# Fitting a minibinder to the ribonuclease P protein

How does a small protein grip a surface that mixes greasy side chains with arginines and strand backbone? It must cover the nonpolar parts while offering partners to the polar groups it pulls away from water. That is the problem posed by this site on the ribonuclease P protein component from Xanthomonadales. All structures and binding effects here are computed rather than measured, and they may be mistaken.

The target sequence: MAPATFPRAARLLTPRDFARLRNASRRIGTRHLTAEVAVRDTGGARLGLAVSRRVSKSAVHRNRIKRIARDSFRRHRGTLPAVDILVIARGSADHEDNPSLHAEFVRLWQRIAALNAADATGTMRD

The starting binder, a helical protein of 65 residues: MSDLKKFLAPIFKKDSRIAAYFLAAAENSDEGDPEQWAFEFAKEFGFSDSEAKVLVSAYKKLRKQ

Backbone model:
């Protein structure tokens, strides 16, 4: 396992991955982000990002948002349940500084973990 | 304004989430055959063969960046 990288297994890659989100996802909104989350049976959390030109016409600005998202996800992936997550940036994300965006991603992961922890508690053996 | 947006807008009117999924795929997928990927995407989301060809072209352009 190489947790210091963003491995292929941690990325949403195939059309079937995205079709699962369409059919079974839950939506979480923050001030600057929307997340669609689908629960899986097993495996580590996986991430997809959508930072369109509607958010910013500047590739540098879009890459900044993506870099922060990937770095934050990589650091918190081990605390997340088996979920697929699509994060969609809102236009307002382009106006936030790095510390504020970092904090918002941390809050997002925490909300996702809390949501699926309730579901996992309901299905856990004892 | 990107010419890709004009070509894709009628296709994505069916479901606004489909545009987000397509963009996420283009940004997250840096491997594989873009033509095969775009045809599989069209199959999963119910696009016609002619619409799939538009998606292939759009996907290739987005992957080039």
């Amino acid at each position: 396992m190489a947790p210091a990288t963003f491995p292929r297994a941690a990325r949403l890659l195939t059309p079937r991955d995205f079709a699962r989100l369409r059919n079974a996802s839950r939506r979480i909104g923050t001030r600057h982000l929307t997340a669609e989350v689908a629960v899986r049976d097993t495996g580590g959390a996986r991430l997809g990002l959508a930072v369109s030109r509607r958010v910013s016409k500047s590739a540098v600005h879009r890459n900044r948002i993506k870099r922060i998202a990937r770095d934050s996800f990589r650091r918190h992936r081990g605390t997340l349940p088996a979920v697929d997550i699509l994060v969609i940036a809102r236009g307002s994300a382009d106006h936030e500084d790095n510390p504020s965006l970092h904090a918002e991603f941390v809050r997002l992961w925490q909300r996702i973990a809390a949501l699926n922890a309730a579901d996992a508690t309901g299905t856990m053996r004892d | 304004m990107s010419d890709l947006k004009k070509f894709l807008a009628p296709i994505f009117k069916k479901d606004s989430r489909i545009a987000a999924y397509f963009l996420a795929a283009a940004e997250n997928s840096d491997e594989g055959d873009p033509e095969q990927w775009a045809f599989e995407f069209a199959k999963e989301f119910g696009f016609s063969d002619s619409e799939a060809k538009v998606l292939v072209s759009a996907y290739k352009k987005l992957r080039k960046q």

Each variant is made from the best design so far and compared with it.

## 1. Does the Ala20Tyr, Ala25Pro variant gain or lose predicted affinity?

It is predicted to lose affinity. In the binder's second helix, Ala20 grazes target Ala50 and Ile88, and Ala25 rests against target Phe18. The variant cannot be placed reliably. Proline may disrupt the helix or tyrosine may crowd the interface, and the two effects cannot be separated.

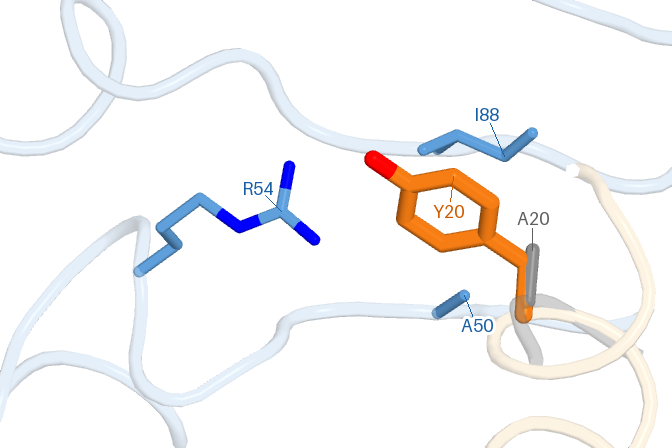
Ala20Tyr near target Ala50, Arg54 and Ile88, with the old side chain gray, the new one orange and target residues blue. Here and below, any dashes link polar atoms that lie close in one sampled model; a bond that most other predictions lack is treated as absent in the text.

## 2. If Ser2Glu is made, does predicted binding suffer?

No, it holds about steady in the model. Ser2, at the binder's N-terminus, only brushes target Arg53, and glutamate finds no lasting partner despite its complementary charge. The starting design is kept.

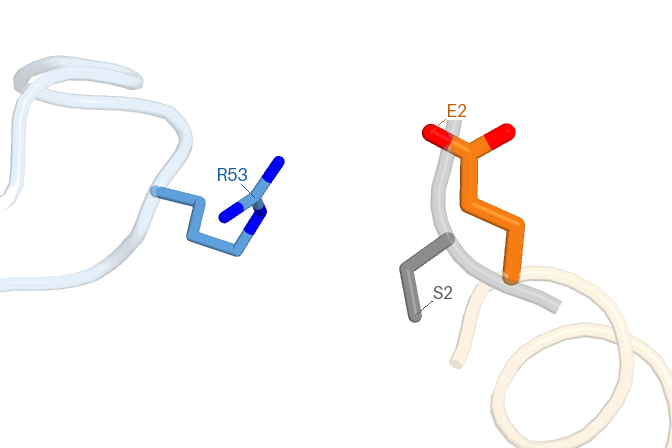
Ser2Glu beside target Arg53.

## 3. What is the verdict on Leu23Tyr?

Favorable: binding is predicted to strengthen, and Tyr23 is carried forward. The contacts do not explain why. Leu23, in the second helix, skims target Ser52, while tyrosine makes no persistent contact with the target.

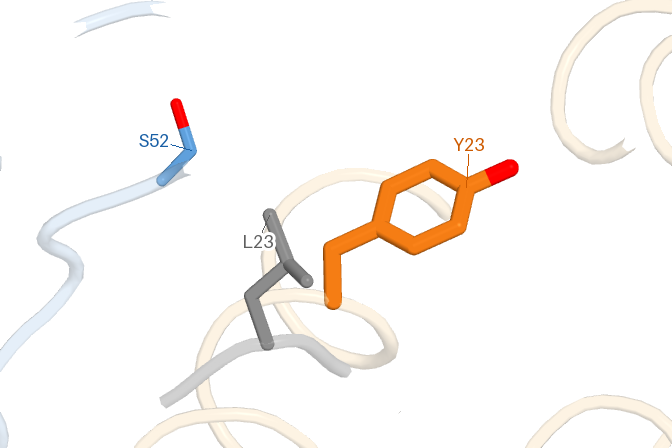
Leu23Tyr near target Ser52.

## 4. Do Asn28Pro and Lys64Gly improve affinity?

No, predicted affinity drops. Asn28, in the second helix, lies against target Leu49 and hydrogen-bonds to its backbone. Proline keeps neither interaction, although binder Glu27 gains a salt bridge to target Lys66. Position 64, in the fourth helix, stays off the interface. The lost hydrogen bond is a plausible cause, but both substitutions could also weaken helices.

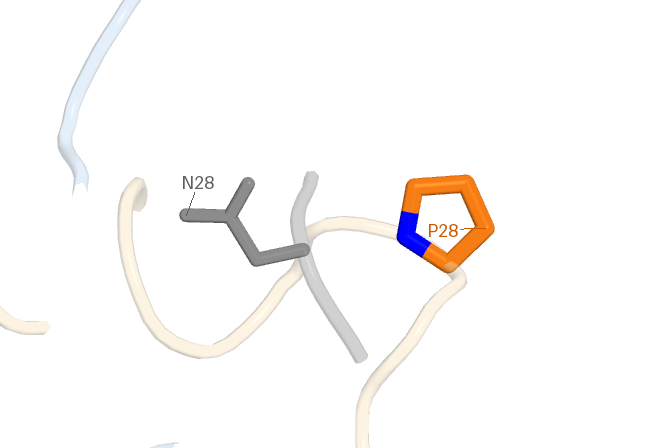
Asn28Pro, with the old binder laid onto the new pose and no target residue close enough to draw.

## 5. Is affinity gained or lost with Arg17His, Glu40Met and Glu44Gln?

It is lost, according to the prediction. Arg17, in the second helix, hydrogen-bonds to target Ser25 and the backbone of Leu21 and Arg22, and forms a salt bridge with Glu36. The shorter histidine merely grazes Arg22. In the third helix, Met40 and Gln44 keep much the same contacts as the glutamates, so suspicion falls on position 17, though it is not tested alone.

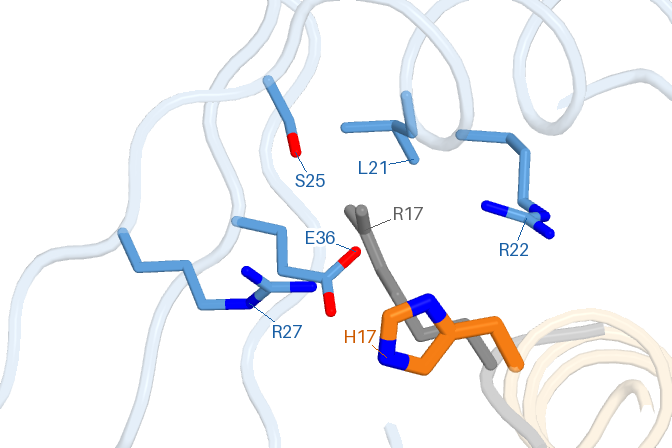
Arg17His among target Leu21, Arg22, Ser25, Arg27 and Glu36.

## 6. Would binding suffer with Trp37Leu?

Yes, predicted binding suffers greatly, and no dependable pose emerges. Trp37, in the third helix, covers target Thr14, Pro15 and Phe18 and hydrogen-bonds to the backbone of Leu13. Leucine has neither the broad ring nor its NH donor, so hydrophobicity alone seems insufficient here.

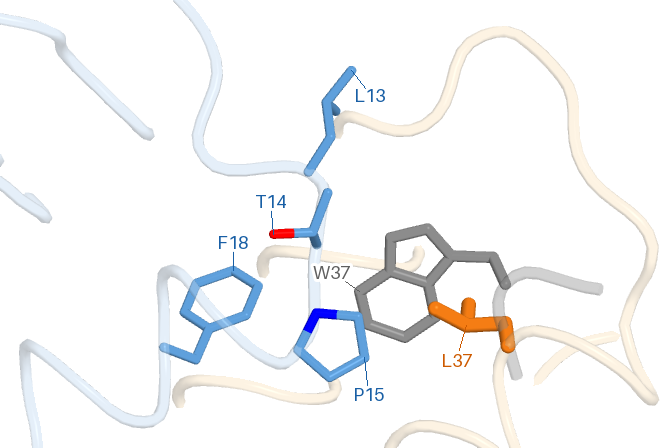
Trp37Leu beside target Leu13, Thr14, Pro15 and Phe18.

## 7. How does Lys5Ile fare?

Unfavorably: computed binding is weaker. Lys5, in the first helix, sits near the like charge of target Arg54. Isoleucine removes that apparent repulsion and just brushes the arginine, so the contacts do not account for the loss.

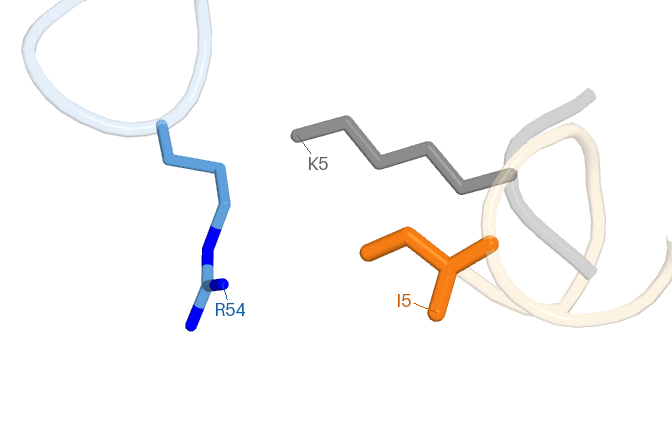
Lys5Ile near target Arg54.

## 8. Could you tell me whether Asp15Gly and Ile18Arg improve affinity?

Yes, predicted affinity improves, and both mutations are carried forward. Locally this is surprising: Gly15, in a loop, gives up a salt bridge to target Arg22, and Arg18, in the second helix, replaces packing against that arginine with a nearby positive charge. Elsewhere, binder Ala24 gains contact with target Phe18 and Leu86, and binder Glu27 with target Ala50. The helix may seat better, although some other contacts are lost.

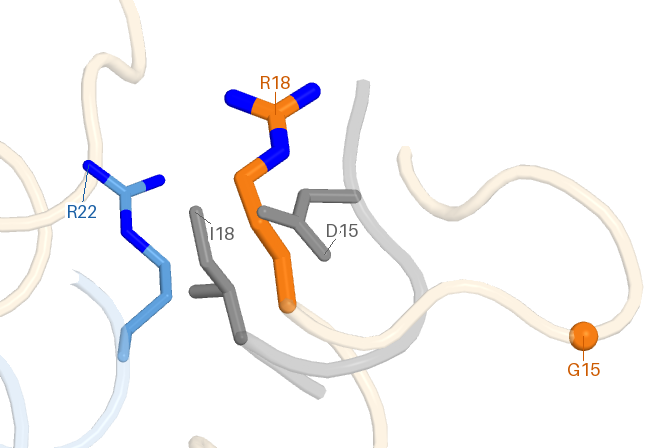
Ile18Arg and Asp15Gly around target Arg22.

## 9. Does the Ala24Phe, Glu27Asp variant gain or lose affinity?

It is predicted to lose a great deal, and its placement is uncertain. Both positions lie in the second helix. Ala24 fits against target Phe18 and Leu86, while Glu27 reaches target Lys66 and the backbone of Val51. Phenylalanine may be too large, aspartate too short, or both.

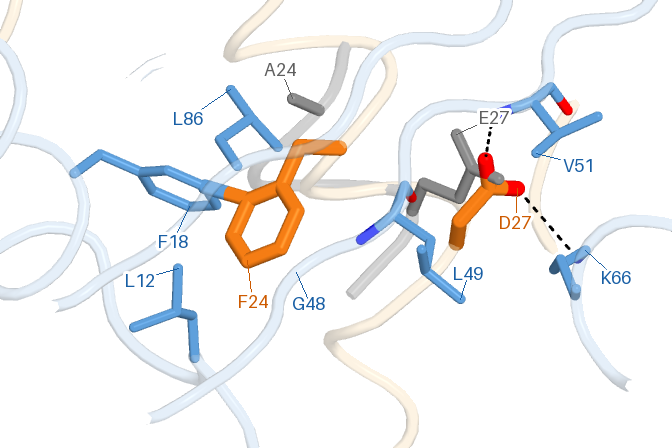
Ala24Phe and Glu27Asp near target Phe18, Val51, Lys66 and Leu86.

## 10. If Lys5Phe, Glu27Ala and Ser29Val are made, does binding suffer?

Yes, severely in the model, which finds no trustworthy pose. Alanine cannot supply Glu27's salt bridge to target Lys66 or its hydrogen bond to Val51. However, Lys5 near target Arg54 and the loop residue Ser29 near target Leu13 also turn hydrophobic, so no single mutation can be blamed.

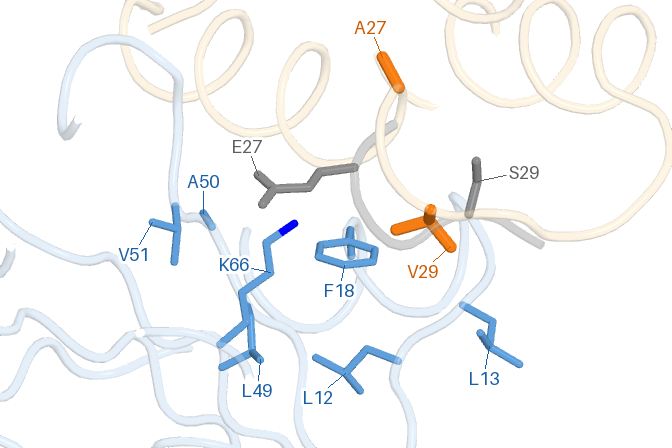
Glu27Ala and Ser29Val laid onto the earlier design's pose, near target Leu13, Val51 and Lys66.

## 11. What is the verdict on Leu4Ile, Gly15Asp and Ala20His?

Favorable: stronger binding is predicted, and all three are carried forward. Ala20 has no lasting target contact, whereas histidine hydrogen-bonds to target Glu36 and leans on Ile88. Its polar ring suits a spot where a carboxylate adjoins a greasy side chain. The restored Asp15 only grazes target Arg22, and position 4, in the first helix, stays off the interface. His20 is the likeliest contributor, though it is not isolated.

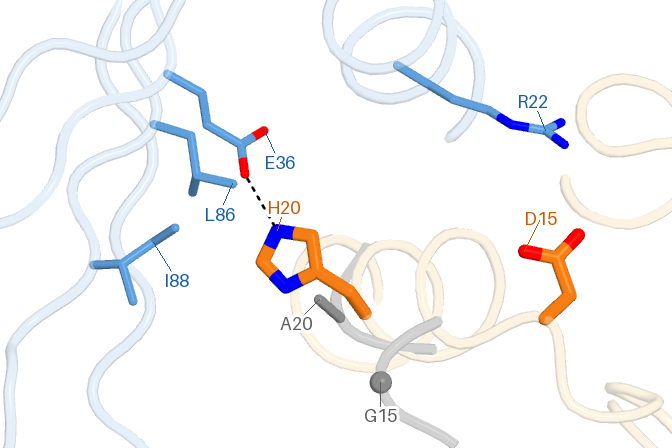
Ala20His and Gly15Asp with target Arg22, Glu36, Leu86 and Ile88.

## 12. Do Ala24Pro and Asn28Gln improve affinity?

No, predicted affinity drops sharply. Pro24 touches target Ala50 instead of Phe18 and Leu86. Gln28 still meets target Gly48 but loses Phe18 and the hydrogen bond to the Leu49 backbone. Binder Glu27 also loses its bond to target Val51. A distorted helix or an overlong amide could each pull this segment out of register.

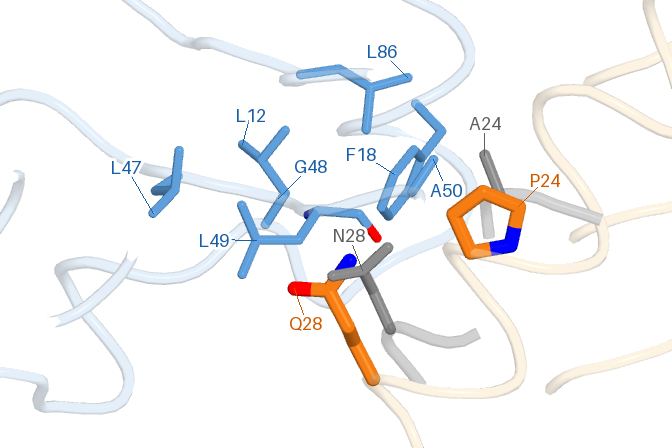
Asn28Gln and Ala24Pro near target Phe18, Gly48, Leu49, Ala50 and Leu86.

## 13. Is affinity gained or lost with Ser29Ile?

It is lost in the prediction. Serine scarcely reaches target Leu13, while isoleucine presses against Leu13, Thr14, Pro15 and Phe18. Yet binder Asp30 loses its salt bridge to target Arg8, which Glu31 takes up, and binder Arg17 loses its hydrogen bond to target Arg22. The extra bulk may shift the binder at a cost that outweighs the new packing.

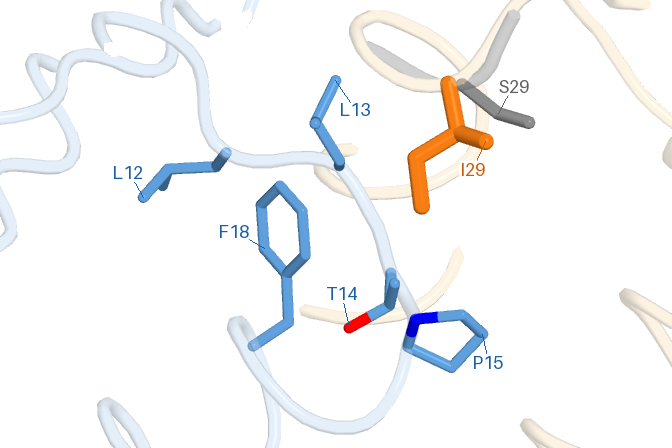
Ser29Ile against target Leu13, Thr14, Pro15 and Phe18.

## 14. Would binding suffer with Ala25Gly and Asp30Pro?

Yes, it is expected to suffer. Glycine lacks the methyl group that Ala25 sets against target Phe18, and Pro30, in the loop, forfeits the salt bridge to target Arg8. Either loss could matter, as could the altered backbone flexibility.

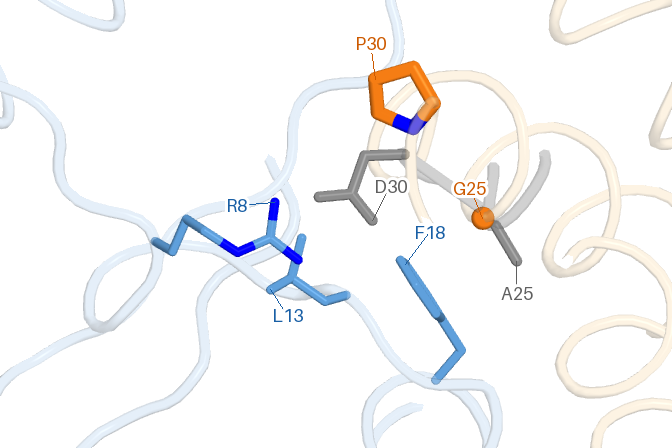
Asp30Pro and Ala25Gly near target Arg8, Leu13 and Phe18.

## 15. How do Phe12Asp, Asn28Ala and Ala38Ser fare?

Very unfavorably: computed binding is much weaker. Ala28 touches target Phe18, Gly48 and Leu49 but loses the backbone hydrogen bond, and binder His20 lets go of target Glu36 and Ile88. Positions 12 and 38, in the first and third helices, make no lasting target contact, though polar replacements there might destabilize the fold.

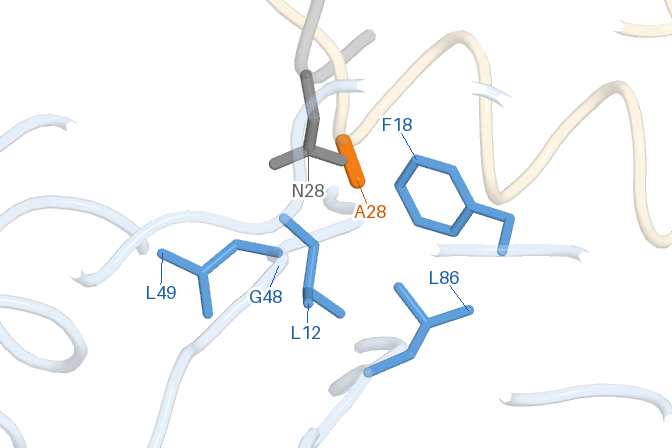
Asn28Ala near target Phe18, Gly48 and Leu49.

## 16. Could you tell me whether Val56Ala improves affinity?

No, predicted affinity falls steeply. Neither residue at this fourth-helix position contacts the target persistently, yet binder Tyr21 loses target Phe18 and binder Glu40 loses target Pro15. Valine may support the binder's core and so hold the interface helices in place.

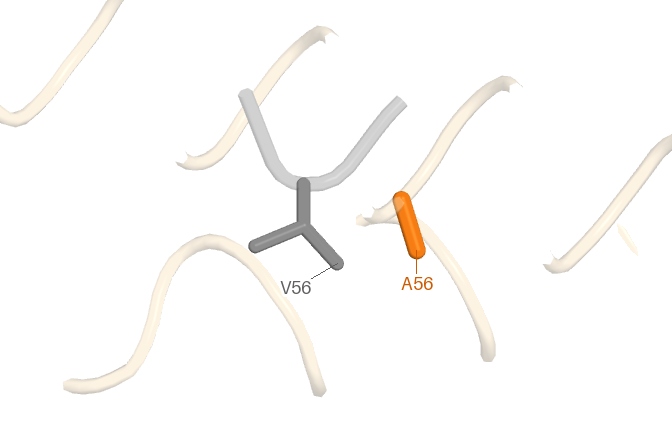
Val56Ala, with no target residue close enough to draw.

## 17. Does Asn28Ala alone gain or lose affinity?

It is predicted to lose affinity heavily. Alanine stays against target Gly48 and touches Leu49, but the contact with Phe18 and the hydrogen bond to the Leu49 backbone disappear, as does binder Glu27's bond to target Val51. Proline and glutamine also lack the Leu49 bond, which suggests that asparagine's short amide anchors this end of the helix.

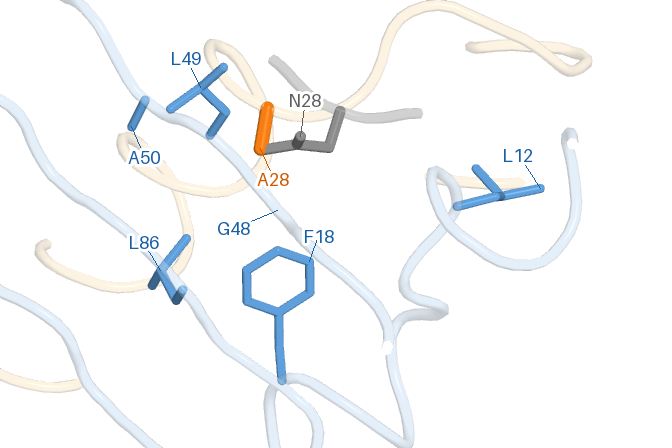
Asn28Ala alone, near target Phe18, Gly48, Leu49 and Ala50.

## 18. If Tyr21Arg, Ala24Leu and Glu44Arg are made, does binding suffer?

Yes, predicted binding suffers badly. Tyr21, in the second helix, lies across target Phe18, Leu21 and Arg22 and hydrogen-bonds to Glu36; arginine offers only a salt bridge to Glu36. Leu24, though larger than alanine, only skims target Phe18, Ala50 and Leu86. Arg44 turns a salt bridge with target Arg16 into a meeting of like charges. Each change could contribute.

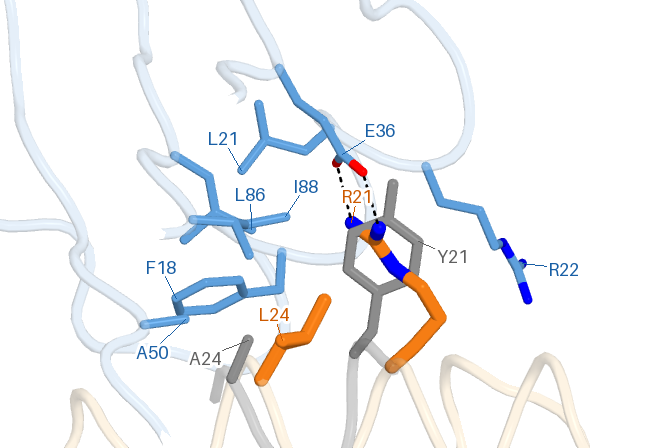
Tyr21Arg and Ala24Leu among target Phe18, Leu21, Arg22, Glu36 and Leu86.

## What does this target want from a binder?

The best design overall is variant 11, which differs from the start by Leu4Ile, Ile18Arg, Ala20His and Leu23Tyr. It has a confidently modelled interface and is predicted to bind far better than the starting binder.

Its sequence: MSDIKKFLAPIFKKDSRRAHYFYAAAENSDEGDPEQWAFEFAKEFGFSDSEAKVLVSAYKKLRKQ

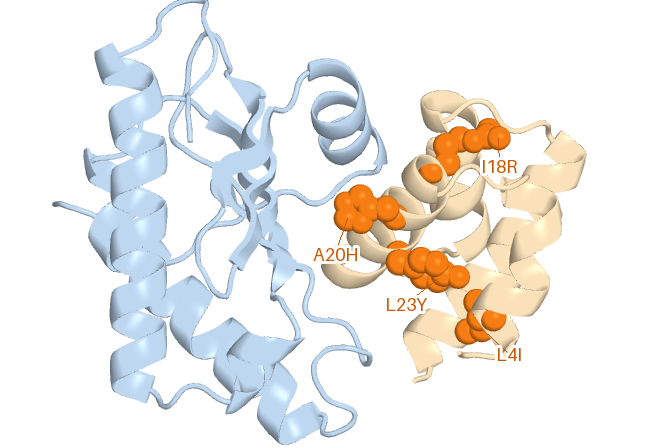
The final complex, with the target pale blue, the binder pale orange and side chains that differ from the start as orange spheres.

The predictions favor surrounding target Phe18 with the binder's aromatic Tyr21 and Phe45 and its small Ala24 and Ala25, while Trp37 and Phe41 cover target Pro15. They also favor polar side chains of the proper reach: Asn28 and Glu27 for the target's strand backbone at Leu49 and Val51, His20 and Tyr21 for target Glu36, and Arg17 for the backbone of target Arg22. The binder's acidic Glu27, Asp30 and Glu44 pair with target Lys66, Arg8 and Arg16, respectively.

Single mutations give the clearest support for keeping the binder's Asn28, Trp37 and Val56, along with Tyr23 and Lys5, whose value the contacts leave unexplained. The predictions disfavor extra bulk at binder position 29 and, from combined mutations only, larger residues at 24 and prolines in the second helix. Added contacts or tidier charges alone do not ensure better predicted binding.